# A helical minibinder on the BRD7 bromodomain

The binder covers a surface made mostly of loops on the bromodomain of mouse bromodomain-containing protein 7 (BRD7). Aromatic and aliphatic side chains lie there among polar and charged groups.

Target sequence: VEQTPLQEALNQLMRQLQRKDPSAFFSFPVTDFIAPGYSMIIKHPMDFSTMKEKIKNNDYQSIEELKDNFKLMCTNAMIYNKPETIYYKAAKKLLHSGMKILSQE

Starting minibinder, 77 residues: SKEEKADTLQYLGAAYVHYQKGNAETALRVLKRALKHVKDEEIRKEIEELIEELEKGSRDFAEKIIAFMKKLREALQ

This is the structural model for those sequences.
């Protein structure tokens, strides 16, 4: 099964973005088991695995849509978590470095 | 401290999710990063025990990590 040029570009961007998450905090969906009350606070969850599945399903029509989901993922973490926590700090750093990568495209 | 307990809980959650997905090597890496972050000796000892269980492929790992997460969550209430 061949991928489109867009899917190939998005997959390469995903590899670059995930390298900026060395603690692997953002690889999979956040559950209420892990983060009490999460689904009550965050109405539009996002994570790298969901983004990868959307690429596979050809759901993205542009790099901009991937960029929007990446930003959503990071900002969700900064909404749910307090600024002094490791998860918030990791999200803020990831947002900065990842948006830099994505803005160069 | 409360901050270390909360941070540990976040590391444990990430490790548990990776373990459940079959990514034991990633789970191990996450626990080792938690160990570098946390100073509290009792918390560090618990993380080291989890690392040992994971490295030897113990079937008790899931039960033990869940138990420690629950203990930390109760301590933060």
């Amino acid at each position: 099964v061949e991928q489109t040029p867009l899917q190939e570009a998005l997959n390469q961007l995903m590899r670059q973005l995930q390298r900026k998450d060395p603690s692997a905090f953002f690889s999979f969906p956040v559950t209420d088991f892990i983060a009490p009350g999460y689904s009550m606070i965050i109405k539009h969850p996002m994570d790298f695995s969901t983004m990868k599945e959307k690429i596979k399903n050809n759901d993205y029509q542009s790099i901009e849509e991937l960029k929007d989901n990446f930003k959503l993922m990071c900002t969700n973490a900064m909404i749910y978590n307090k600024p002094e926590t490791i998860y918030y700090k990791a999200a803020k750093k990831l947002l900065h470095s990842g948006m830099k990568i994505l803005s160069q495209e | 401290s409360k901050e270390e307990k909360a941070d540990t809980l976040q590391y444990l959650g990430a490790a548990y999710v990776h373990y459940q997905k079959g990514n034991a090597e990633t789970a191990l890496r996450v626990l080792k990063r938690a160990l570098k972050h946390v100073k509290d000796e009792e918390i560090r000892k618990e993380i080291e025990e989890l690392i040992e269980e994971l490295e030897k492929g113990s079937r008790d790992f899931a039960e033990k990590i869940i138990a420690f997460m629950k203990k930390l969550r109760e301590a933060l209430q």

At the start, binder helix 1 reaches from target I86 and Y87 across to target F25, F28 and I34. Helix 2 meets target P22 and S23, and helix 4 meets target F33 and P36.

Every structure and outcome here is a computed prediction, not a laboratory measurement. Each trial makes several replacements in the best binder so far, called the parent. Residues belong to the binder unless marked as the target's.

## Helices 1 and 4 on the target's phenylalanines

Trial 1. It would seem that Y11->V + V17->A + R73->H leaves predicted affinity higher. The smaller V11 keeps target F25 and trades target I86 for Y87, while A17 keeps only target F28. H73 preserves the hydrogen bond to the target F33 backbone and lies against that residue instead of target P36. The binder shifts, and D7 gains a hydrogen bond to the target Y87 backbone. Smaller side chains may let helix 1 settle better, though no replacement is tested alone. This variant becomes the parent.

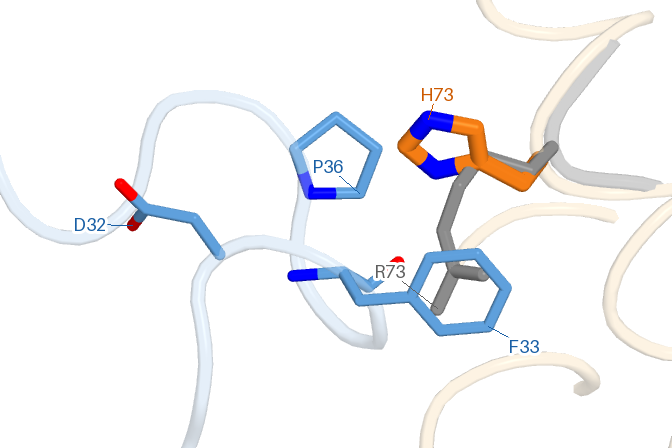
R73->H near target D32, F33 and P36, with the old binder laid onto the new pose, the old side chain gray, the new one orange and target residues blue. These views use one predicted model apiece and draw its polar contacts as dashes; the discussion ignores those that don't recur across predictions.

Trial 2. Under G13->W + A17->M + A34->Y + H37->M, predicted affinity goes down sharply. W13 reaches target I34 and the target P29 backbone, Y34 meets target I86, and both methionines keep their positions' partners. However, H18 loses its hydrogen bond to target A24, and Q10 and V30 leave target A35 and F25, respectively. Added bulk may disturb the existing fit.

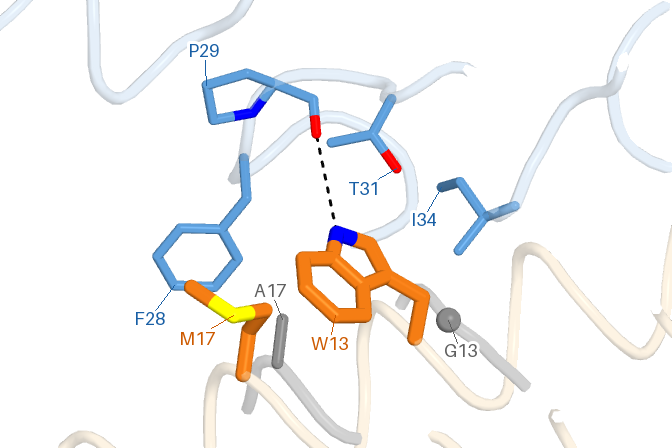
G13->W and A17->M beside target F28, P29, T31 and I34.

Trial 3. The modelled interface after T26->I + R33->E + M69->E is plausibly about as stable as before. Position 26 stays marginal. E33 still touches target S23 and F25 but loses the hydrogen bond to the serine, and E69 only grazes target F33. Neither weakened contact appears essential, and the parent stays.

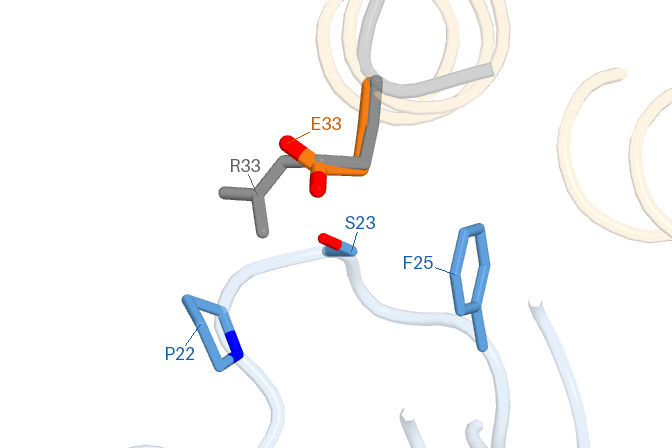
R33->E beside target P22, S23 and F25.

## Along helix 1

Trial 4. The E3->Q + L9->W + H37->M variant is predicted to be a much weaker binder than the parent. It cannot be placed reliably, so its contacts are unknown. In the parent, E3 forms a salt bridge with target K82, and L9 fits against target I34 and P36, where tryptophan may be too large.

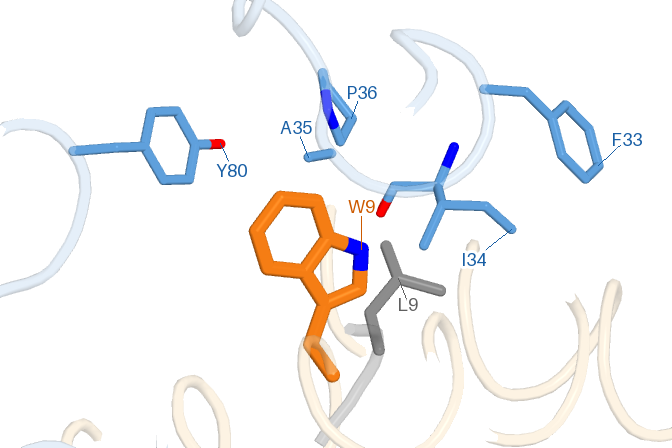
L9->W among target F33, I34, A35, P36 and Y80.

Trial 5. The D7->W + Q10->I + H18->M variant is expected to bind far less avidly than the parent. No dependable binding mode emerges. The old side chains all form hydrogen bonds: D7 to the backbone of target I86 and Y87, Q10 to target N81, and H18 to the target A24 backbone. Hydrophobic substitutes probably cannot reproduce these.

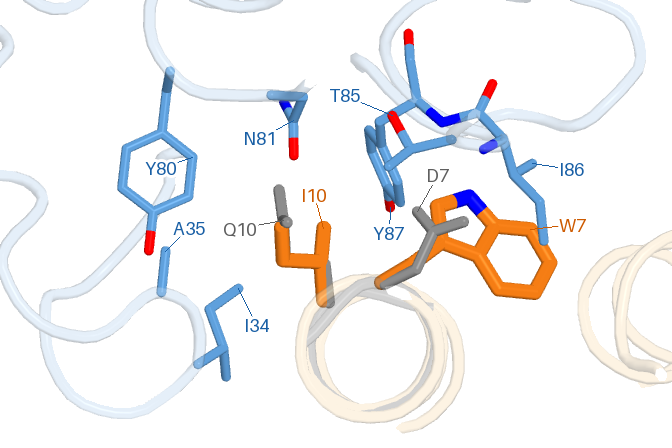
Q10->I and D7->W, laid onto the parent's pose, near target Y80, N81, I86 and Y87.

Trial 6. Predicted binding after E3->T + R59->K + K70->E is improved. E3 pairs with target K82 but sits near the like charge of target E84. Neutral T3 hydrogen-bonds to the lysine and rests against the glutamate, plausibly relieving repulsion. Loop residue 59 has no steady contact and residue 70 only brushes target F33, so position 3 is the likeliest, though unproven, cause. All three replacements carry forward.

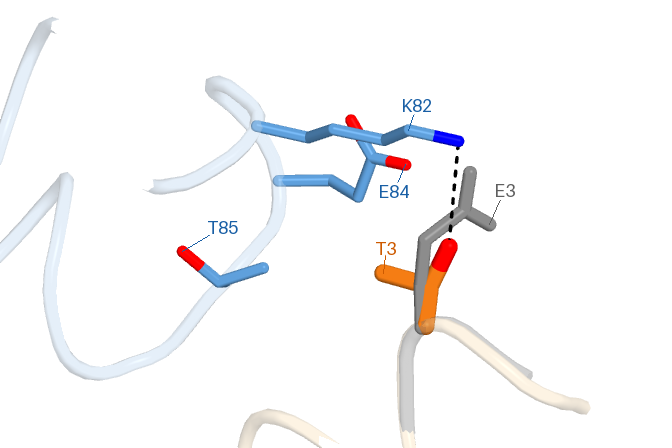
E3->T beside target K82, E84 and T85.

Trial 7. It would seem that L9->I + H18->K + H37->S leaves predicted affinity much lower. The variant's placement is uncertain. The parent's H18 lies against target F28 and hydrogen-bonds to target A24 and S27, a combination that flexible lysine may not match. Serine may also be too short to reach target I86.

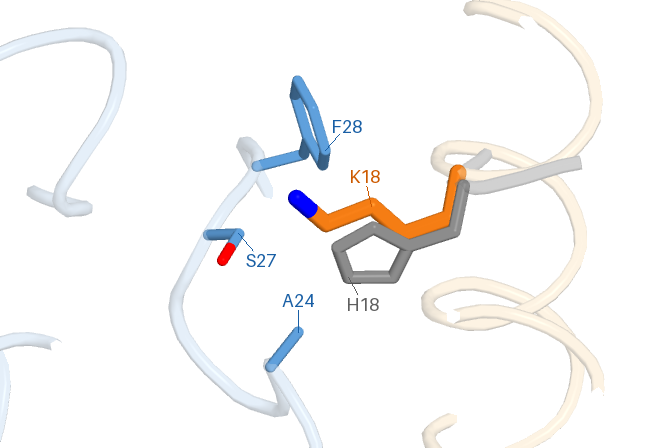
H18->K beside target A24, S27 and F28.

Trial 8. Under D7->R + R33->Y + H73->M, computed affinity falls steeply. No trustworthy pose remains. Each replacement alters a hydrogen-bonding side chain: arginine reverses the charge facing the target I86 and Y87 backbone, tyrosine replaces the partner of target S23, and methionine cannot donate to the target F33 backbone.

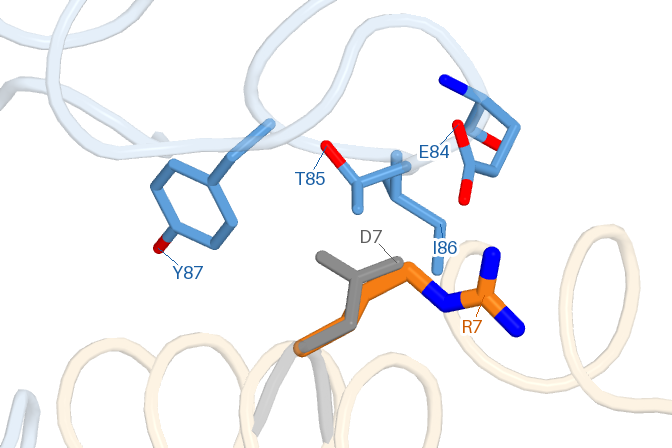
D7->R, laid onto the parent's pose, near target E84, T85, I86 and Y87.

Trial 9. The modelled interface after T3->K + D7->T + A14->Y is plausibly far less stable. Its geometry is unresolved, so the clues come from the parent. K3 would bring positive charge toward target K82, T7 lacks the carboxylate, and Y14 may crowd target A24 and Y87, which alanine just reaches.

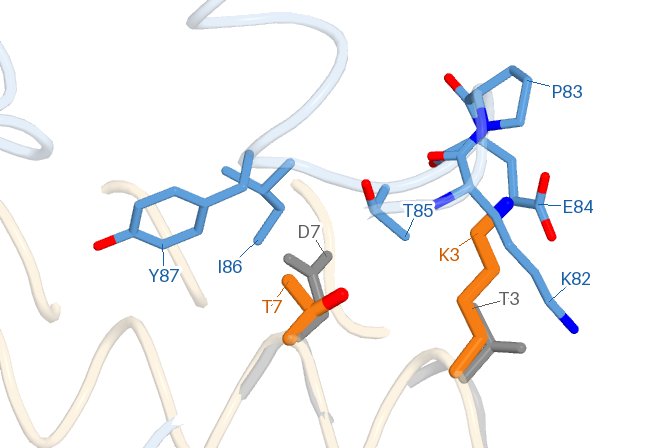
D7->T and T3->K, laid onto the parent's pose, along target K82 through Y87.

Trial 10. The A6->I + D7->M + H18->R variant is a far weaker binder in prediction. It finds no convincing position. A6 scarcely meets target I34, whereas D7 and H18 hydrogen-bond to separate parts of the site. Changing both may loosen helix 1 at two points.

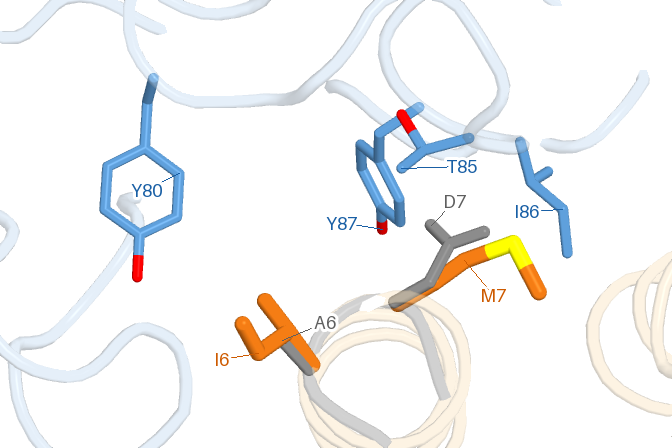
D7->M and A6->I, laid onto the parent's pose, near target Y80, T85, I86 and Y87.

## Around target F33 and I86

Trial 11. The A34->I + H37->L + H73->I variant is expected to bind much less avidly than the parent. Binder I34 and L37 both touch target I86. I73 still contacts target F33 but loses the backbone hydrogen bond, and L76 leaves target P36. Hydrophobic contact may be a poor substitute for that bond, although helix 2 could also contribute.

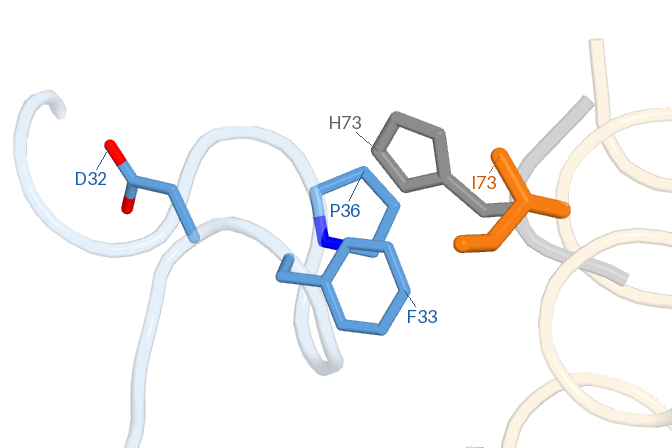
H73->I beside target D32, F33 and P36.

Trial 12. Predicted binding after T3->E + D7->E + E70->K + H73->K is greatly reduced. E3 restores both the salt bridge to target K82 and the like-charge approach to target E84. E7 hydrogen-bonds to the backbone of target I86 but not Y87, and K70 remains peripheral. As with I73, the bond to target F33 and the L76 contact disappear, again pointing toward position 73.

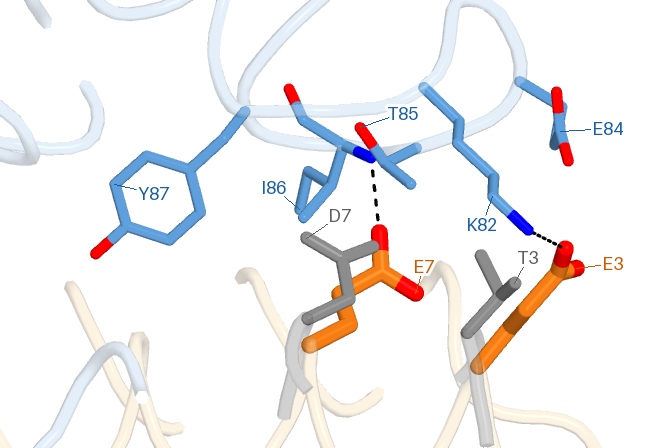
D7->E and T3->E near target K82, E84, T85, I86 and Y87.

Trial 13. It would seem that D7->E + V30->I + H37->I + V38->A leaves predicted affinity higher. E7 again keeps its backbone bond only to target I86, so this replacement alone is unlikely to explain trial 12. I37 maintains contact with target I86, and R33 now joins it. I30 only skims target F25, and A38 has no steady contact. Better enclosure of target I86 may help, but the contacts do not clearly explain the gain. This variant becomes the parent.

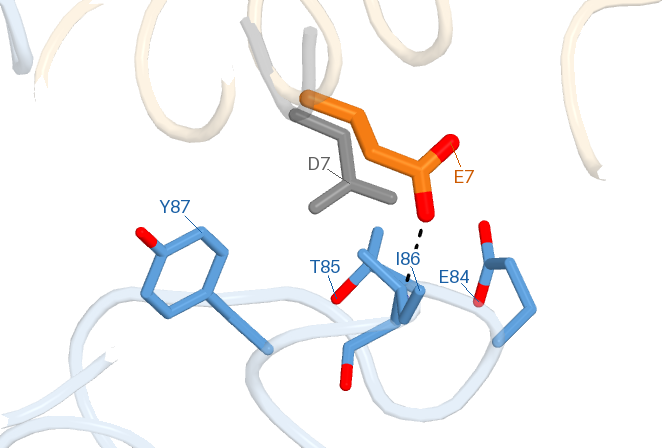
D7->E beside target E84, T85, I86 and Y87.

## Around target A24, F25 and Y87

Trial 14. Under A14->L + M69->W + Q77->M, predicted affinity drops heavily. The binder has no well-defined placement. Like tyrosine earlier, leucine at position 14 may lack room near target Y87. W69 could equally disturb the fit against target F33, while residue 77 is marginal in the parent.

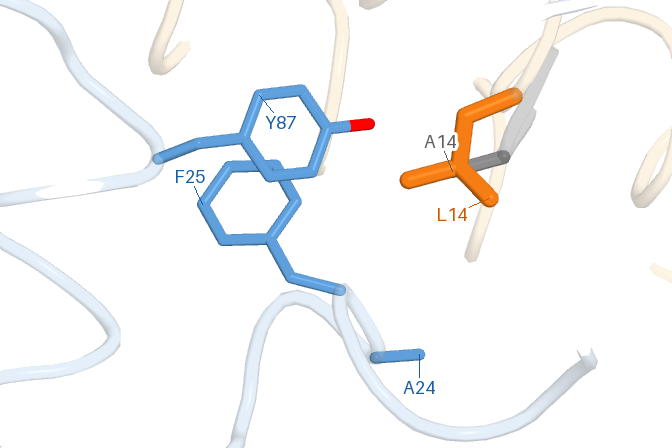
A14->L among target A24, F25 and Y87.

Trial 15. The computed interface after E7->R + I30->K + I37->R is plausibly much less stable. New contacts cannot be assigned. R7 removes the acceptor for the target I86 backbone, while K30 and R37 would put charges near hydrophobic target F25 and I86.

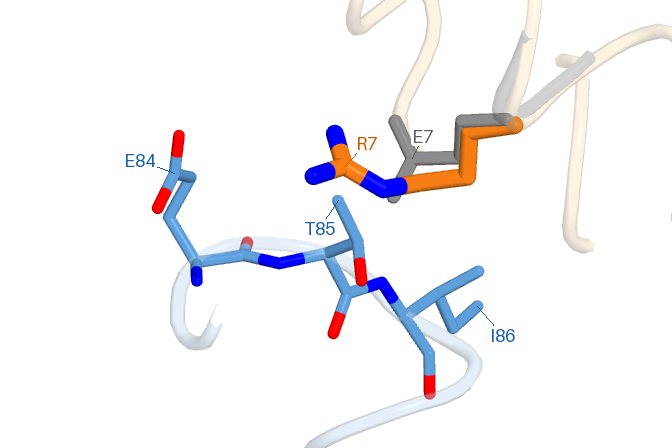
E7->R, laid onto the parent's pose, near target E84, T85 and I86.

Trial 16. The T3->Y + L9->V + V11->Y + R29->L variant is predicted to bind far more weakly than the parent. Its pose is unreliable. The replacements remove side chains that hydrogen-bond to target K82 and the target P22 backbone, and shorten the one against target I34 and P36. Y11 is accommodated in the starting design, so its bulk alone is a doubtful explanation.

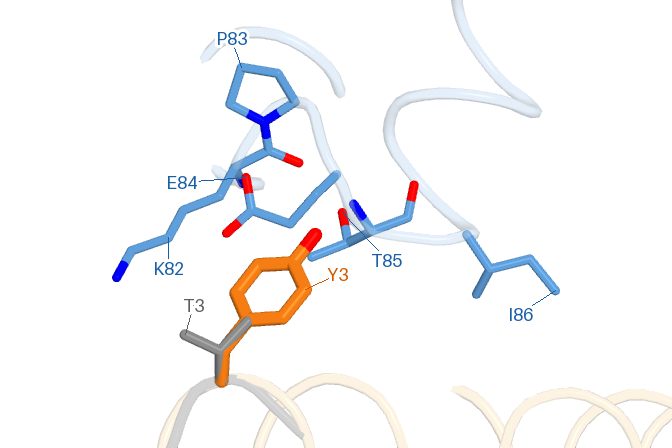
T3->Y, laid onto the parent's pose, along target K82 through I86.

## The whole interface

The best design comes from trial 13 and also carries the replacements of trials 1 and 6. It is predicted to bind far better than the start, with a confidently modelled interface.

Final sequence: SKTEKAETLQVLGAAYAHYQKGNAETALRILKRALKIAKDEEIRKEIEELIEELEKGSKDFAEKIIAFMEKLHEALQ

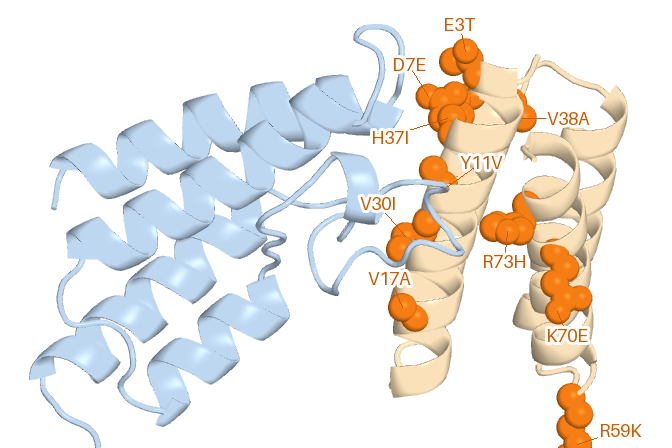
The final complex, with the target pale blue, the binder pale orange and side chains that differ from the start as orange spheres.

The predictions favor a helix 1 that combines hydrogen bonds with modest hydrophobic side chains. An acid at position 7 meets the target I86 backbone, Q10 meets target N81, and H18 meets target A24 and S27. L9 covers target I34 and P36, V11 covers target F25 and Y87, positions 13, 14 and 17 stay small, and neutral threonine at 3 suits the mixed charges nearby. On the flanks, the predictions favor isoleucine at 37 against target I86, and histidine at 73, which both touches and hydrogen-bonds to target F33.

They disfavor extra bulk along helix 1, positive charge at position 7, and exchanging the hydrogen-bonding side chains at 7, 10, 18 and 73 for hydrophobic ones. Because the replacements come in groups, each single-position preference remains an inference.